The binder, a nanobody, covers a surface of the Laribacter transcription antitermination protein RfaH where helices meet short strands and loops, and where nonpolar side chains lie among charged ones. All structures and effects on binding described here are predicted by computation, and none comes from an experiment.

Target sequence: MKTVSEEKMHWYLVHTKPRQEQCALQNLQQQGYQCYLPMLATEKLRQGRLVVSEEALFPRYLFIRLGLGQSDKSWAPIRSTRGVNQLVRFGTEPARIDDGLIERLRGHDAARANPEPLFRTGERVRLTDGPFAGIEGIYQMTDGESRVMVLIEFLTRPVVARVAPGSLRKVV

Starting nanobody: QVQLQESGGGLVQAGGSLRLSCAASGSIVSLARMTWYRQAPGKQREWVATMYIAGNTNYASSVEGRFTLSRDNAKNTVYLQMNSLKPEDTAVYYCNLLRGRRQYWGQGTQVTVSS

Co-folded model of the target and the binder:
Amino acid sequence: MKTVSEEKMHWYLVHTKPRQEQCALQNLQQQGYQCYLPMLATEKLRQGRLVVSEEALFPRYLFIRLGLGQSDKSWAPIRSTRGVNQLVRFGTEPARIDDGLIERLRGHDAARANPEPLFRTGERVRLTDGPFAGIEGIYQMTDGESRVMVLIEFLTRPVVARVAPGSLRKVV
Amino acid sequence: QVQLQESGGGLVQAGGSLRLSCAASGSIVSLARMTWYRQAPGKQREWVATMYIAGNTNYASSVEGRFTLSRDNAKNTVYLQMNSLKPEDTAVYYCNLLRGRRQYWGQGTQVTVSS
């Protein structure tokens, strides 16, 4: 029964140059390293519309799987790889990351994770244009990419206004 | 409305290869997160691999190094190249597309790996 080689491989942390997580990832992978860059999906406004953007979950960091065996790749090229700042250390030792943490991150990152919403149900917002400009309301929901629904008070009656996402601002 | 159609499954001997395809209706593959799952009889569905909108990929440890994702935006299709197949890879493989808050699933394609 042989399990020795897997016990020698571990996950470590790479610090990248600003906004070069994808560049570092690609260049490390081209050298044959096994890497993992966890992603976060968020809603953002672009040209007045809600879109989904994917960004590094940990800005400027990615994970790399390394070993010390004779058949394992040298660690030396990592620091000089385009997009890489350094292999992160805790004190004098490379920052070793628990395998269980990586597996949990991969599962959450890959499947069923909803994008982080720009506006949340129940959040106070202010309308910035249209006939209700300046009025505050309570964000209800989106109908997708096109419109959002905001509960407002109009003539002492609650009304659902359907507005463009770019016509809202957070009050807080 | 997005429809997904998987294809490329079949029976293969251990050590063999298959390429799964997931074709989406419309020009949406480059705008969405595309994920493969699999489910063996009597087991929970498990994540296999994801291609993010930017084109980078992530793989389950059980398949990394053996499976490779790619996409063809002109054909609106994502591929899963499966090499060095093992009997443990036997399952129904499902394609999932996540766009915004909406998920779309294919019907699945059977992969059977004989020893």

Residues are numbered sequentially along each chain, not by an antibody convention. In the starting model, CDR2 occupies the middle of the interface, supported by R33 of CDR1, the framework residues W47, S61 and E64, and the CDR3 arginines R99 and R101. Each variant is made from the best design so far and compared with it.

Y52M is predicted to impair binding severely. The binder's Y52, in CDR2, lies against target M39, E54 and D109 and hydrogen-bonds to D109. With methionine, the nanobody cannot be placed reliably on the target. A thin, flexible side chain probably cannot replace the broad ring and its polar tip.

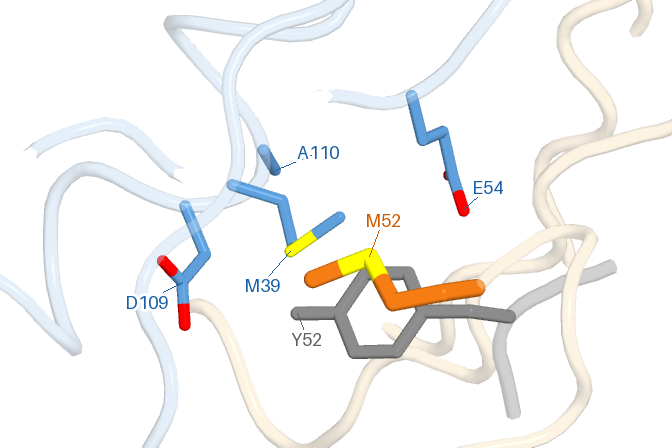
Y52M beside target M39, E54 and D109, with the old side chain in gray, the new one in orange and target residues in blue. Throughout, dashed lines are the polar contacts of just the one model drawn; a bond that most other predictions lack is treated as absent in the text.

With R33E, the modelled interaction gets much weaker. The binder's R33 forms a salt bridge with target E54 and a hydrogen bond to the backbone of target D109, whereas the variant has no dependable binding orientation. Glutamate would bring negative charge to an already acidic patch, so repulsion is a likely cause.

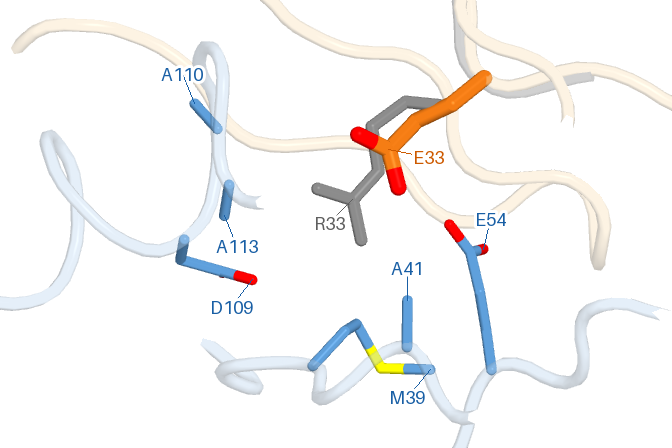
R33E, laid onto the earlier design's pose, near target E54 and D109.

N58W is far inferior by the score. Asparagine at this CDR2 position fits against target Y36 and R106, and tryptophan leaves the arrangement of the complex uncertain. The space may be too small for an indole ring.

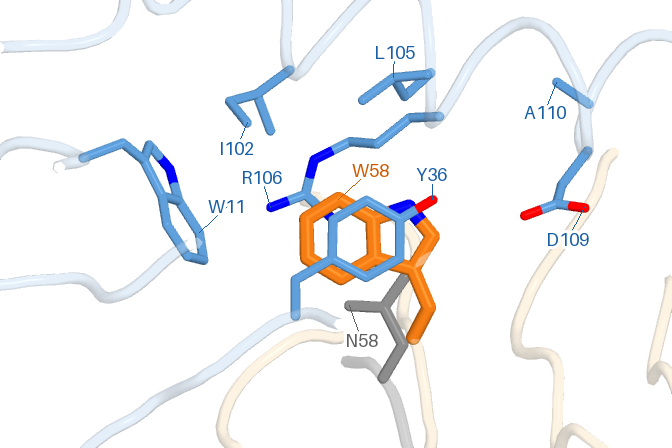
N58W near target Y36 and R106.

The double change R33F/T50R is predicted to impair binding greatly. It removes the arginine that pairs with target E54 and introduces another in CDR2, where the binder's T50 only grazes target A110. No well-defined complex emerges, and this variant alone cannot separate the effects of the two changes.

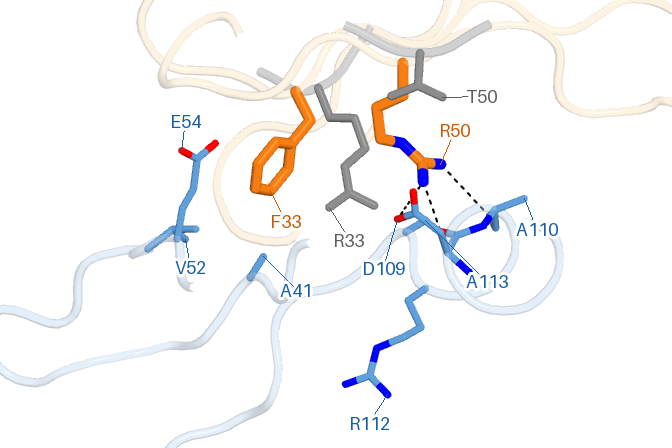
R33F/T50R near target E54, D109 and A110.

R33F by itself is also far inferior by the score. The nanobody again lacks a settled position, so T50R is not needed to explain the previous result. Phenylalanine supplies bulk but neither the salt bridge nor the hydrogen bond. Together with R33E, this suggests that the site needs the positive charge and hydrogen-bond donors of arginine.

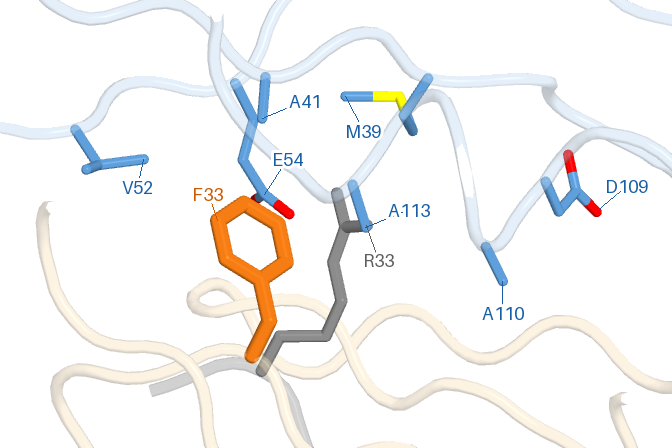
R33F near target A41, E54 and D109.

N56R makes the modelled interaction much weaker. The binder's N56, in CDR2, hydrogen-bonds to target Q22 and rests against Q22 and L25 on a helix. With arginine, the prediction yields no trustworthy complex, perhaps because a long, charged side chain fits poorly against this partly nonpolar patch.

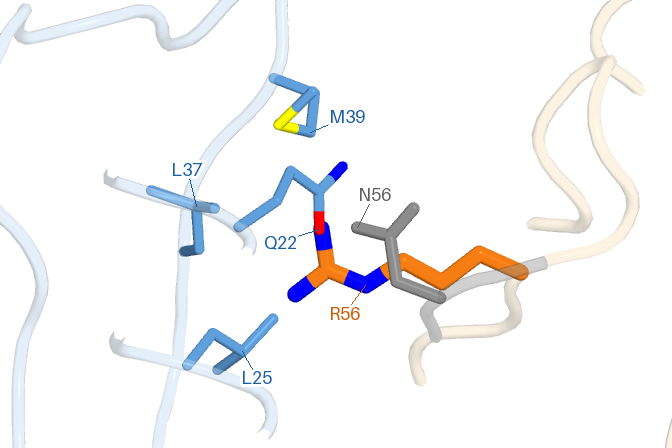
N56R near target Q22, L25 and M39.

Y59D leaves the score essentially unchanged. The binder's Y59, in CDR2, hydrogen-bonds to target R106 through its backbone, while aspartate makes only marginal contact with that residue. Neither the ring nor this bond appears critical, and a negative charge near R106 brings no evident benefit. The starting nanobody remains the best design so far.

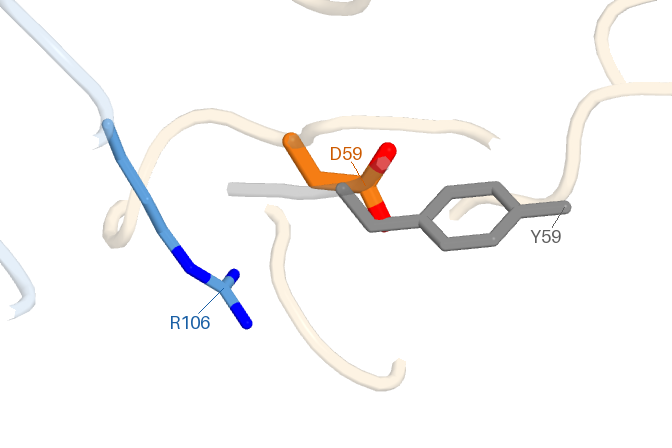
Y59D beside target R106.

I53M/N56I, a pair of changes in CDR2, is predicted to improve binding. Methionine at binder position 53 keeps the same packing and backbone hydrogen bond with target E54 that isoleucine makes. At position 56, isoleucine gives up the hydrogen bond to target Q22 but packs against M39 as well as Q22 and L25. New hydrogen bonds also appear, from the binder's R33 to the target A113 backbone, from the binder's A54 backbone to target Q22, and from the binder's N58 to the target L37 backbone. The loop seems to sit more snugly, although this comparison cannot assign the gain to either change. Both are carried forward.

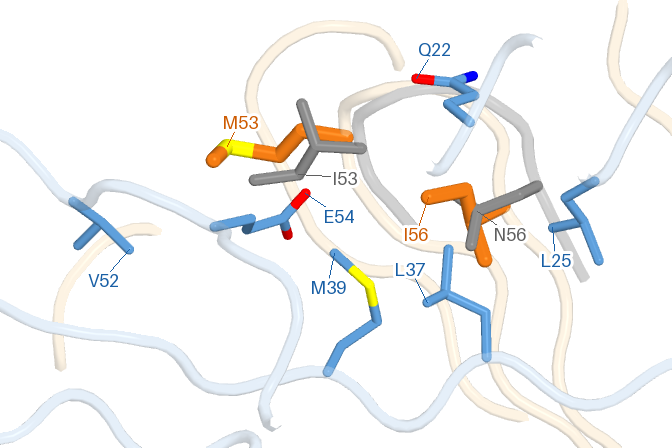
I53M/N56I with target Q22, L25, M39 and E54.

With R101D, the design is far inferior by the score. The binder's R101, in CDR3, forms a salt bridge with target E43 and lies against P117, whereas aspartate holds no lasting contact with the target. The shorter side chain loses the ion pair and is probably repelled by target E43 and the nearby E145.

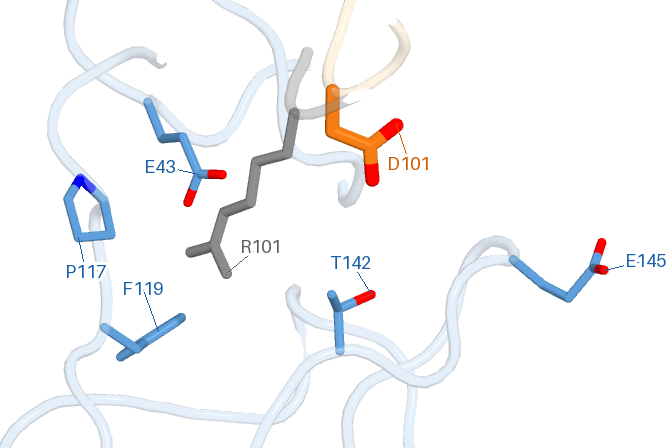
R101D near target E43, P117 and E145.

I56V has no appreciable effect on predicted binding. Valine retains the packing against target Q22, L25 and M39 and also touches L37. Either branched, nonpolar side chain appears to suit the patch, and I56 stays in the best design so far.

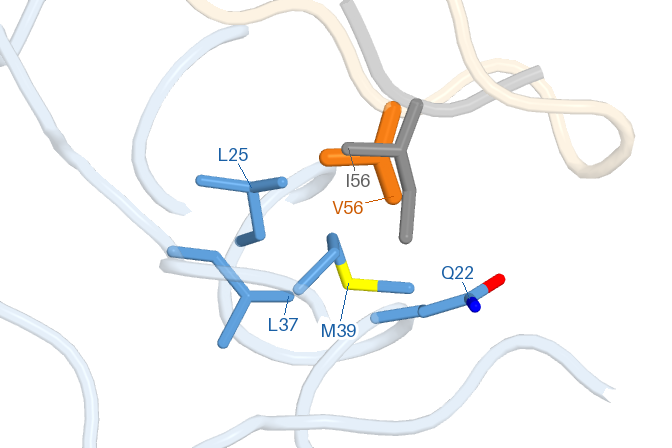
I56V against target Q22, L25, L37 and M39.

L98I is superior by the score. Leucine and isoleucine at this CDR3 position both rest on target A113, and in the variant the binder's framework residue Y37 gains packing against target A110. Moving the branch closer to the backbone may let the nanobody settle against this helix, but the contacts of position 98 itself do not explain the gain. I98 is retained.

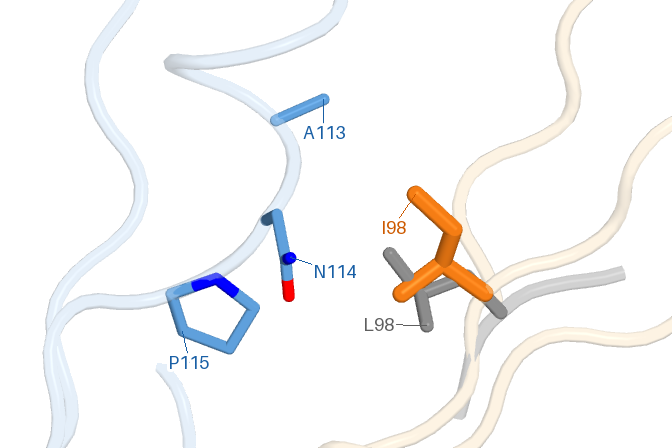
L98I beside target A113, N114 and P115.

For N58G, the modelled interaction gets far weaker. In the best design so far, the binder's N58 packs against target Y36 and hydrogen-bonds to the backbone of L37. Glycine has no side chain for either role and may loosen CDR2, and the complex becomes poorly defined. Since tryptophan also fares badly here, the site seems to call for a modestly sized polar group.

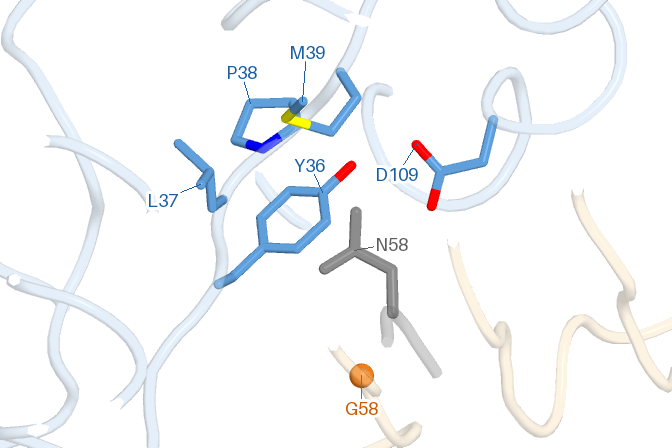
N58G near target Y36, L37 and P38.

I56Q is predicted to impair binding substantially. Glutamine still touches target L25 and M39 but no longer packs against Q22, and the hydrogen bond from the binder's A54 backbone to Q22 disappears. A longer, polar side chain may disturb the way the loop meets the helix.

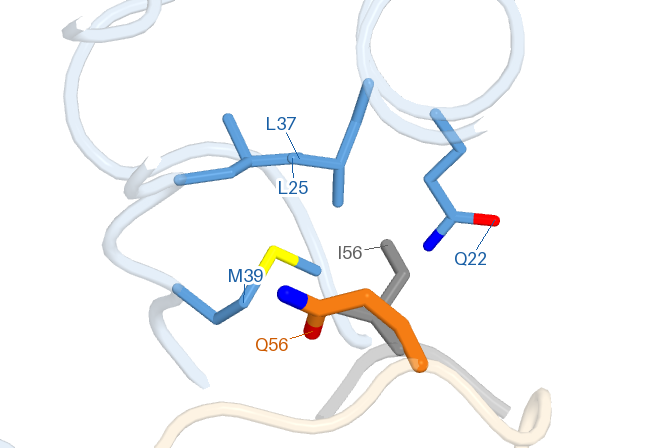
I56Q near target Q22, L25 and M39.

I56N, which restores the starting residue, is inferior by the score. Asparagine regains its hydrogen bond to target Q22, but the packing against Q22, L25 and M39 is lost, as is the bond from the binder's A54 backbone. Because M53 is still present, this variant shows that isoleucine at position 56 contributes in its own right. Compact nonpolar packing appears to be worth more here than a side-chain hydrogen bond, though the contacts do not make clear why glutamine costs more than asparagine.

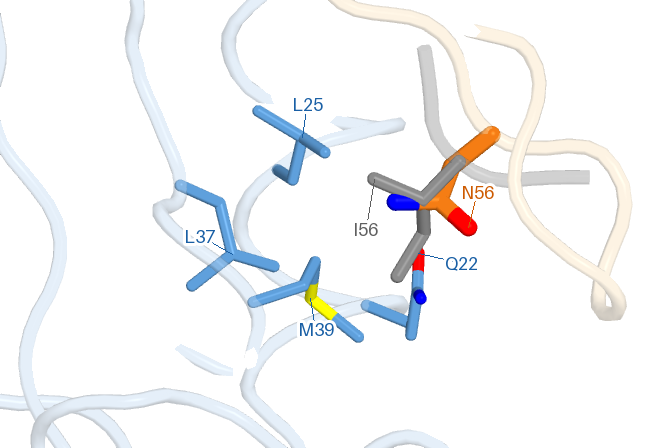
I56N near target Q22, L25 and M39.

Y52R weakens the modelled interaction. At this stage the binder's Y52 packs against target M39, E54 and A113. Arginine keeps the contacts with M39 and E54 and forms salt bridges with E54 and D109, but no longer packs on A113. Other packing is lost too: binder R33 with target A113, binder Y37 with target A110, and binder W47 with target D109. The new ion pairs apparently fail to compensate for a looser fit along the helix.

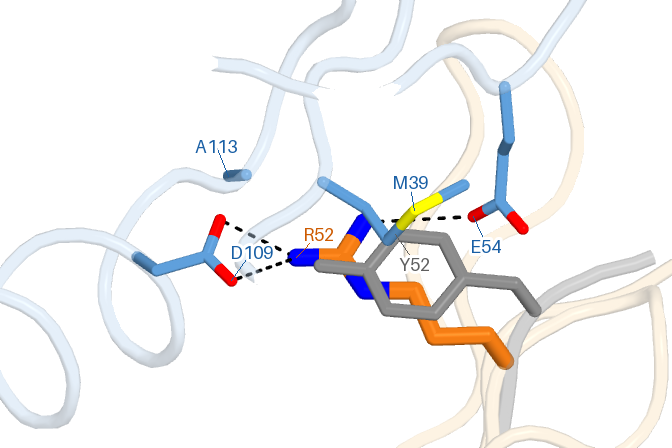
Y52R among target M39, E54, D109 and A113.

Y52W is predicted to improve binding and is kept. Tryptophan preserves the contacts with target M39, E54 and A113 and extends them to L40, A41 and R112, while the binder's Q103 gains a hydrogen bond to target N114. The larger ring probably fills the space between strand and helix more completely. This agrees with the results for methionine and arginine, neither of which offers a broad aromatic face.

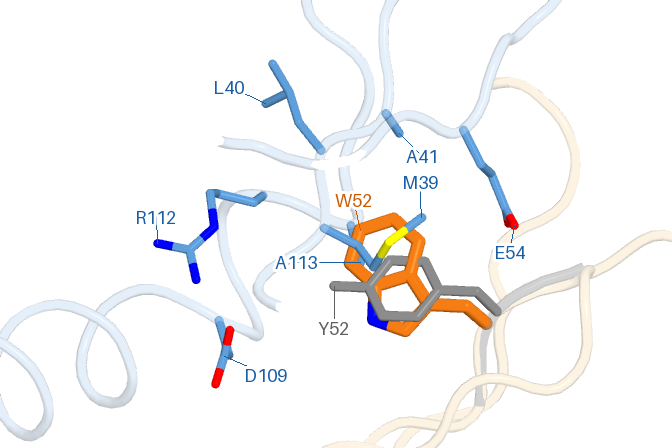
Y52W against target M39, L40, A41, E54, R112 and A113.

The best design overall carries Y52W/I53M/N56I/L98I. It is far superior to the starting nanobody by the score, and its interface is predicted with confidence.

Final nanobody: QVQLQESGGGLVQAGGSLRLSCAASGSIVSLARMTWYRQAPGKQREWVATMWMAGITNYASSVEGRFTLSRDNAKNTVYLQMNSLKPEDTAVYYCNLIRGRRQYWGQGTQVTVSS

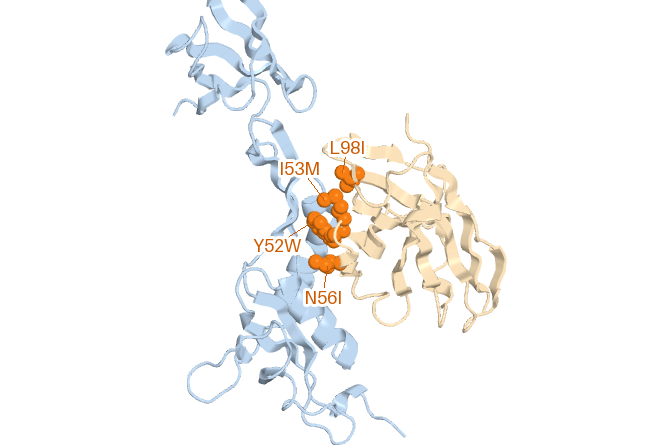
The whole final complex, with the target in pale blue, the binder in pale orange and the side chains that differ from the start as orange spheres.

On this target, the predictions favor close packing in the middle of the interface, flanked by positive charges that meet the target's glutamates. Binder position 52 does best with a large aromatic side chain spanning target M39 to A41 and the helix around A113. Position 56 favors isoleucine or valine against target Q22, L25 and M39. Arginine is preferred at binder positions 33 and 101, opposite target E54 and E43 respectively, and asparagine at position 58, beside target Y36 and the L37 backbone. Isoleucine is favored over leucine at binder position 98, whereas position 59 tolerates aspartate and the separate value of M53 is unresolved. The binder's framework residues Y37, W47, S61 and E64 also contact the target but are not varied.

The predictions argue against acidic residues at binder positions 33 and 101, phenylalanine at 33, polar or charged side chains at 56, and either great bulk or no side chain at 58. They also disfavor replacing the ring at position 52 with a flexible chain, even one that gains salt bridges.